Q: The target is an MmcQ/YjbR family DNA-binding protein: MKAGQAAVRKWEAVREFALGLPEAVEDHPWGPEDCVMKVNKKIFVFLGNTDGPQPPGLSVKLKDEALHGHALTAPGAEPTGYGLGRSGWVSVPLGEKGAPSLQVLCEWVEESYRTVALKRHVKELDARIEANG

The starting binder is a nanobody: QVQLQESGGGLVQAGGSLRLSCTTSGRLPRRAVVSWFRQAPGEEREFVGAILLSIDATYYADSVKGRFTISRDNAKNTFYLQMNSLKTEDTAVYYCAARIEHGGLSEEYYKYWGQGTQVTVSS

Folding the sequences together gives this model.
């Protein structure tokens, strides 16, 4: 599998994981090339599309200082532009050598979701985790 | 309530190795952070290293990076601090601590603490 294809598969897996979270919906607020995941009308993941010339990437909101600092160590990671970095958002490319594992990415997505979602949504997520355990 | 208990401290020659253990009273939440701190006589308590349980990532203070390693054994609810290439400056009481809520890595964020275990490095 070529590196670009591996990044696209990881992107698709993250997208599927994010859509599985309580009340998560996909939206394209800036056109078909931009993908976001929302809960209660608030974005918790920015997922670039896979059709452009740039490799796939994601942006997540990480307010926990340890998780935030760890995310910035990923190859090519940056504070998210347009001032969002000051609110805890980190942008991470998925096509770089040494890109984070799918398991790590899903943990970041869940953390972003927990930061953005309403308490009732987080309680629903916790209930699902307990039932599956 | 989470209880932490350190063990494995003792006297060791400079250049030697020692492994500390921190056993928790039960399984910590997946999103918890477990850290080691140390305090030398007359000094303030300082951060040594942390493990972020959700992503299994570790961080270390510059003074111990490359010499100390944090690991865990989930079956035993135990965290380890492997200390290699010990220096007399590493002499301190070592504490394990845990936090469950969001925060940083400085000591004020940690709610649960062990009693500490003495490590003495002789020249």

How does it sit on the target?

A: The structures and outcomes here all come from prediction, not from measurement. Numbering is sequential along each chain rather than by an antibody scheme.

The nanobody covers a largely helical, acidic patch. In CDR1, R30 forms salt bridges with target E107 and E110, and R31 with E111. In CDR2, L52, I55, A57 and Y59 lie on a surface that includes target A66, L67, H70 and V104. In CDR3, R99 pairs with target D64, H102 hydrogen bonds to E111, G103 bonds to the backbone of E65, and L105 rests on A66. Each variant is compared with its parent, the best design so far.

Q: What does R to F at binder position 31 do?

A: The variant is predicted to bind far more weakly. R31 pairs with target E111 and lies against R114 despite their like charges. Phenylalanine cannot form that salt bridge, a plausible cause, though it has no reliable modelled position.

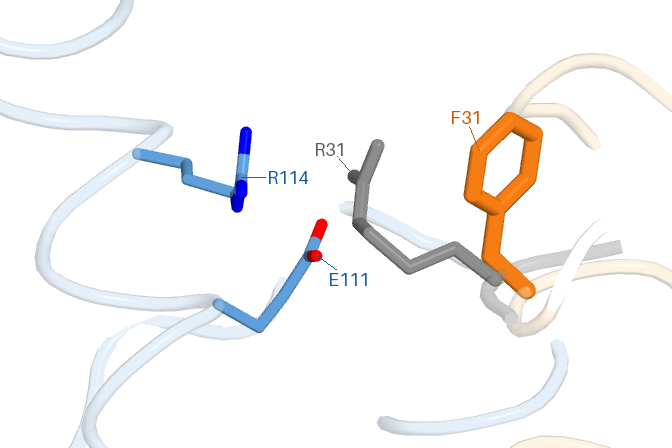
R to F at position 31 near target E111 and R114, with the old side chain gray, the new one orange and target residues blue. Dashes in these pictures mark polar contacts in a single prediction; the discussion ignores those that don't recur across predictions.

Q: And R to N at the same position?

A: Predicted binding is weaker. Asparagine is polar but short and neutral, so it probably cannot replace the pairing with target E111. Its placement is also uncertain.

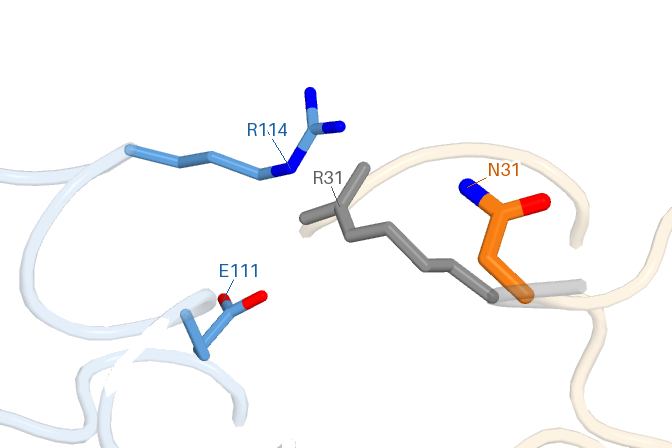
R to N at position 31, with target E111 and R114.

Q: What about G to R at position 103, in CDR3?

A: This variant is predicted to bind more weakly. G103 makes a backbone-to-backbone hydrogen bond with target E65. A large side chain may hinder so close an approach, but the arginine cannot be placed with confidence.

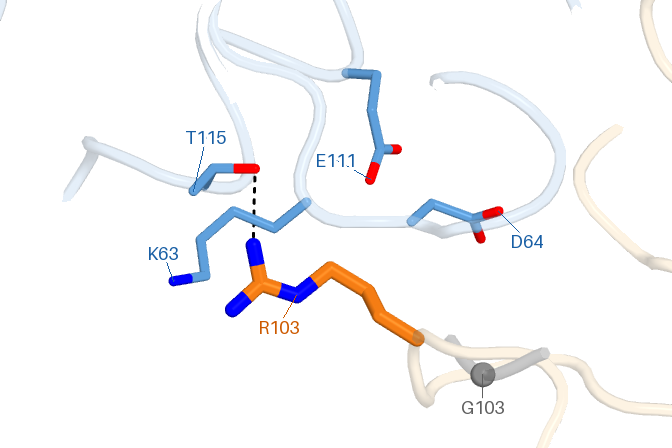
G to R at position 103, with target K63, D64, E111 and T115.

Q: How does I to S at position 100 fare?

A: It is predicted to bind more tightly and becomes the parent. I100, in CDR3, has no consistent target contact, and serine only grazes D64. The gains lie elsewhere: binder L52 meets target H70, Y59 meets target G69, and the H102 backbone bonds to target D64. The substitution may help the loop settle differently.

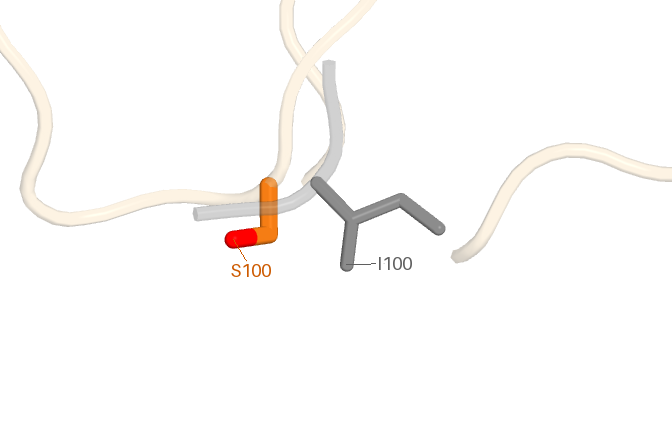
I to S at position 100.

Q: What happens with H to S at position 102?

A: Tighter binding is predicted, and the substitution is carried forward. Histidine hydrogen bonds to target E111 and, through its backbone, D64, while leaning on E111 and R114. Serine keeps the E111 bond and sits against K63 and D64, although binder L52 loses target H70. Serine may offer the same polar link with an easier fit.

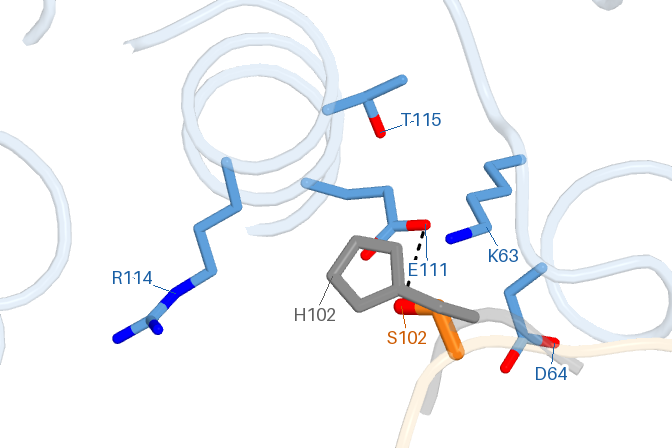
H to S at position 102, with target K63, D64, E111 and R114.

Q: And R to Q at position 30, in CDR1?

A: The variant is predicted to bind more weakly. Arginine bridges target E107 and E110, whereas neutral glutamine finds no lasting partner. Those salt bridges appear to outweigh any repulsion from target R114 nearby.

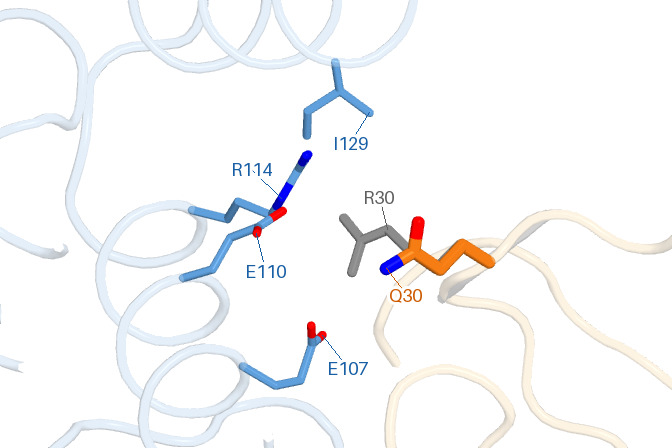
R to Q at position 30, with target E107, E110 and R114.

Q: What does Y to W at position 59 do?

A: Binding is predicted to be much weaker. Either ring rests on target G69 from CDR2, but with tryptophan, binder I55 loses target L67 and binder L105 loses E65 and A66. The larger ring may push neighboring parts of the interface apart.

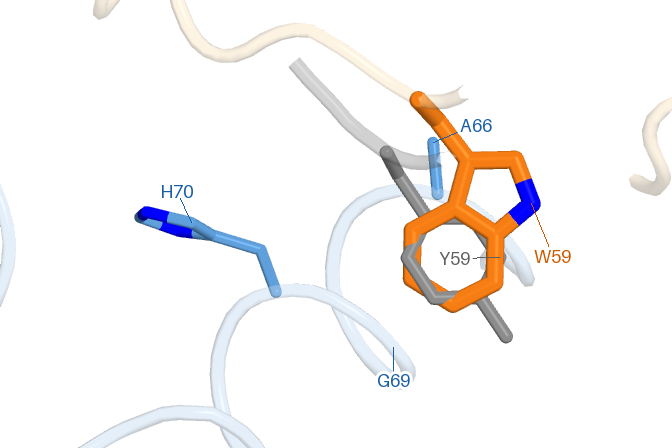
Y to W at position 59, with target A66, G69 and H70.

Q: What about G to R at position 103, now alongside S100 and S102?

A: It is predicted to bind far more weakly than this parent. Glycine still bonds to the target E65 backbone, and arginine again has no dependable placement. Both results suggest little room here, even for a charge that complements the acidic surface.

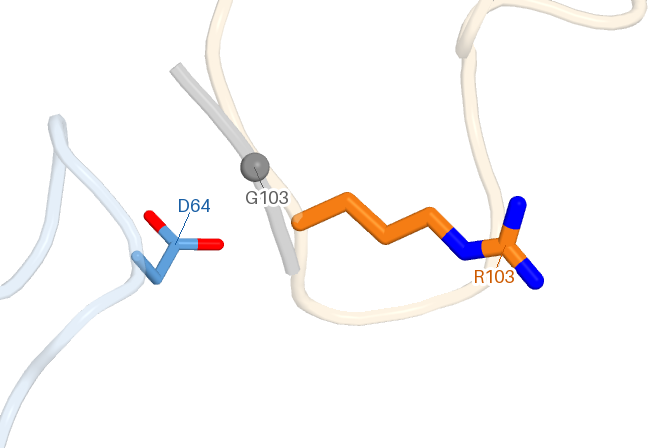
G to R at position 103, with target D64.

Q: How does T to A at position 58 turn out?

A: This variant is predicted to bind more tightly, so it takes over as parent. Both residues only brush target H70, but their CDR2 neighbors L52 and Y59 now pack against it. The benefit looks indirect, perhaps a small shift in the loop.

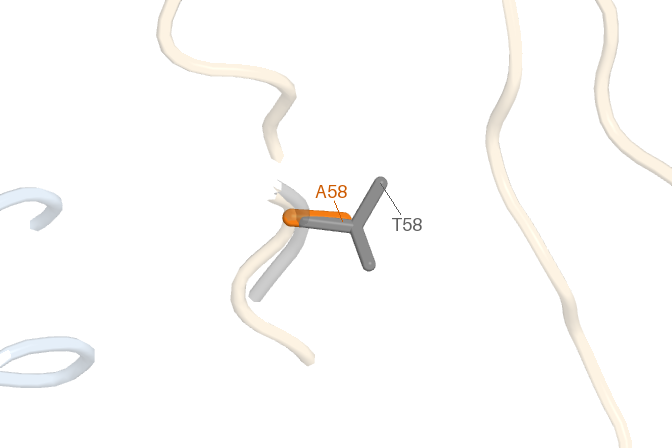
T to A at position 58.

Q: And S to R at position 102?

A: Predicted binding is about the same, and serine stays. Arginine turns the hydrogen bond with target E111 into a salt bridge, keeps D64, touches K63 and bonds to T115, while binder S54 loses contact with target E107. That loss, or the cost of ordering a long side chain, may cancel the gains.

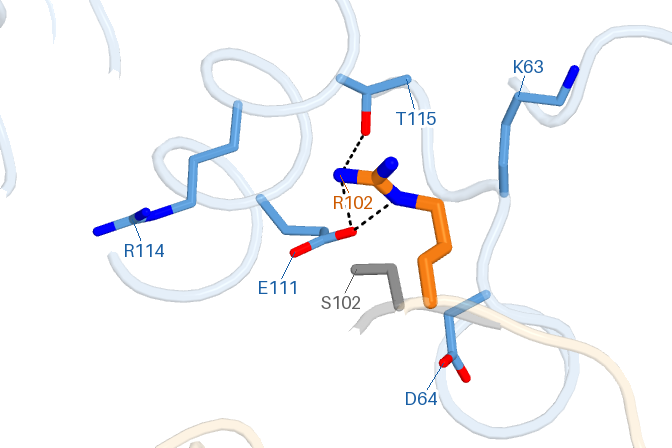
S to R at position 102, with target K63, D64, E111 and T115.

Q: What comes of I to S at position 55, in CDR2?

A: It is predicted to bind more weakly. Isoleucine nestles among target L67, H70, V104 and E107. Serine retains V104 and hydrogen bonds to E107, as binder S54 now does too. Binder R30 reaches target I129 but loses its E107 salt bridge, and S102 comes off target D64. The new polar bonds apparently do not repay the lost packing and charge pairing.

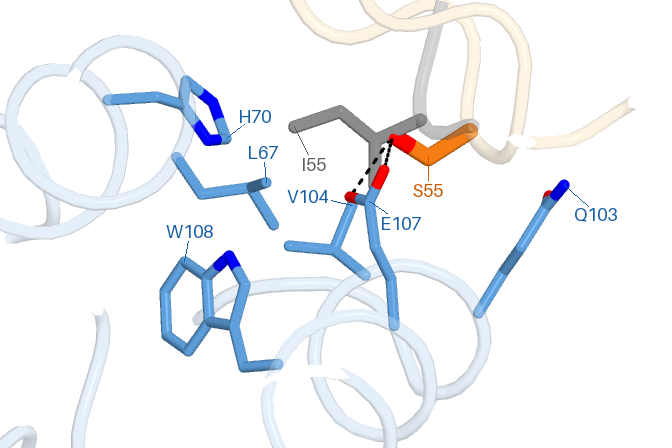
I to S at position 55, with target L67, H70, V104 and E107.

Q: What about A to V at position 50?

A: Weaker binding is predicted. This CDR2 alanine scarcely reaches target A66, while valine presses against it. Binder Y59 gains contact with A66 and a bond to the target E65 backbone, but I55 loses target L67. The added bulk may lift I55 from its seat.

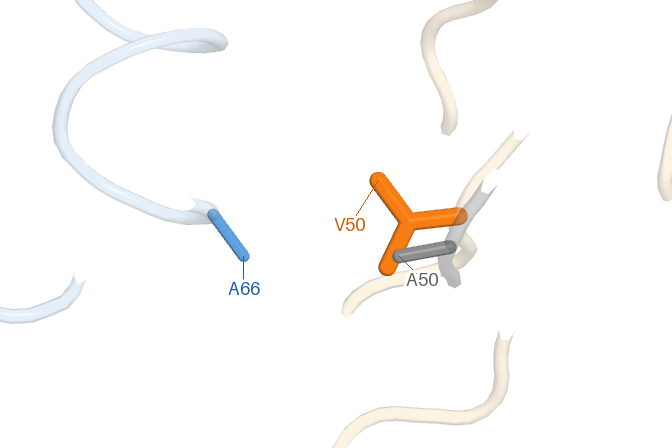
A to V at position 50, with target A66.

Q: And R to Q at position 31?

A: The variant is predicted to bind far more weakly. Glutamine hydrogen bonds to target E110 in place of arginine's salt bridge with E111 and contact with R114, and binder S54 loses target E107. Together with phenylalanine and asparagine, this suggests the position needs arginine's charge and reach.

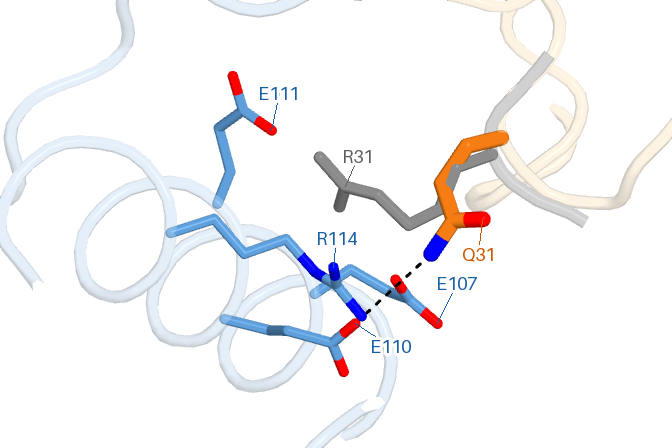
R to Q at position 31, with target E107, E110, E111 and R114.

Q: What does R to G at position 30 do?

A: It weakens predicted binding. Glycine holds no steady contact, so the salt bridges from this position to target E107 and E110 disappear. Binder R31 picks up E107, which seemingly does not compensate.

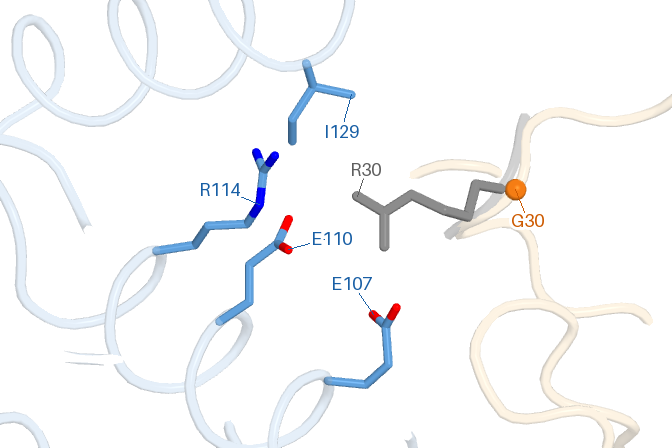
R to G at position 30, with target E107, E110 and R114.

Q: How does V to K at position 33, in CDR1, fare?

A: It is predicted to bind about as tightly as the parent, which is retained. Valine skims target D64 and A66, whereas lysine forms a salt bridge with D64 and lies against L67. Binder S102 trades its packing on D64 for a bond to that residue's backbone. Since D64 already pairs with binder R99 in the parent, another positive charge may add little.

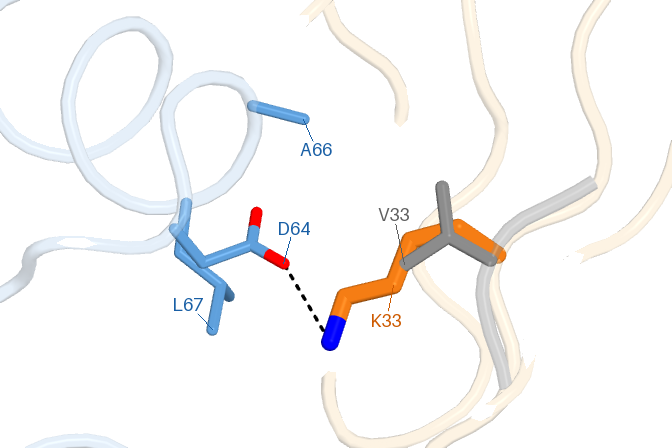
V to K at position 33, with target D64, A66 and L67.

Q: And S to K at position 102?

A: This variant is predicted to bind more weakly. Serine touches target D64 and hydrogen bonds to E111. Lysine bonds to D64 through its backbone but merely lies against E111, and binder S54 loses target E107. Serine and arginine both make a polar link to E111, so its absence may be the cost.

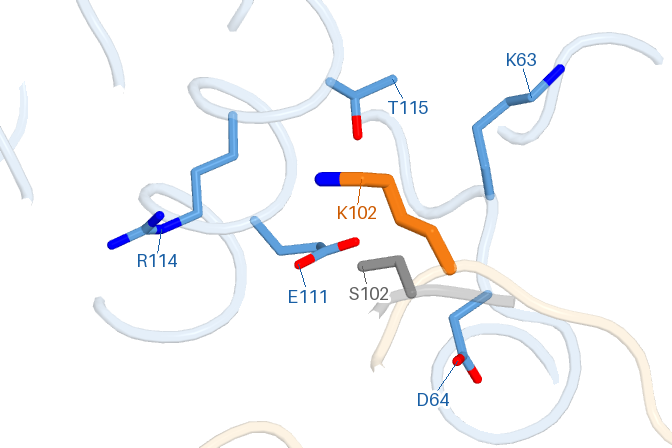
S to K at position 102, with target K63, D64, E111 and R114.

Q: Which design is best overall?

A: The one combining T to A at position 58, I to S at position 100 and H to S at position 102: QVQLQESGGGLVQAGGSLRLSCTTSGRLPRRAVVSWFRQAPGEEREFVGAILLSIDAAYYADSVKGRFTISRDNAKNTFYLQMNSLKTEDTAVYYCAARSESGGLSEEYYKYWGQGTQVTVSS

It is predicted to bind far more tightly than the start, and its interface is modelled with confidence.

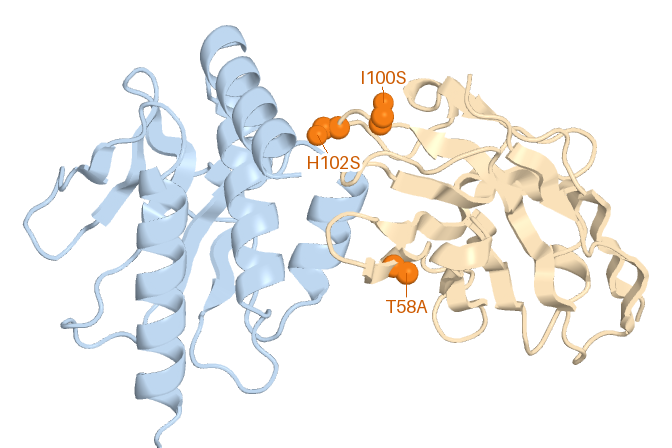
The whole final complex, with the target pale blue, the binder pale orange and the side chains that differ from the start as orange spheres.

Q: What does this target want from a binder?

A: The predictions favor arginines at binder positions 30 and 31, facing target E107, E110 and E111, and a hydrophobic side chain such as isoleucine at 55, against target L67, H70 and V104. They favor glycine at 103, by the target E65 backbone, and serine or arginine at 102, linked to E111. Small residues at 58 and 100 seem to help indirectly. Binder R99 pairs with target D64, and L52, A57 and L105 add packing, though no variant tests those positions.

They disfavor neutral replacements for the CDR1 arginines, serine at 55, lysine at 102, and extra bulk at 50, 59 or 103. A new contact, even a salt bridge, does not by itself improve predicted binding, so it matters what the rest of the interface gives up.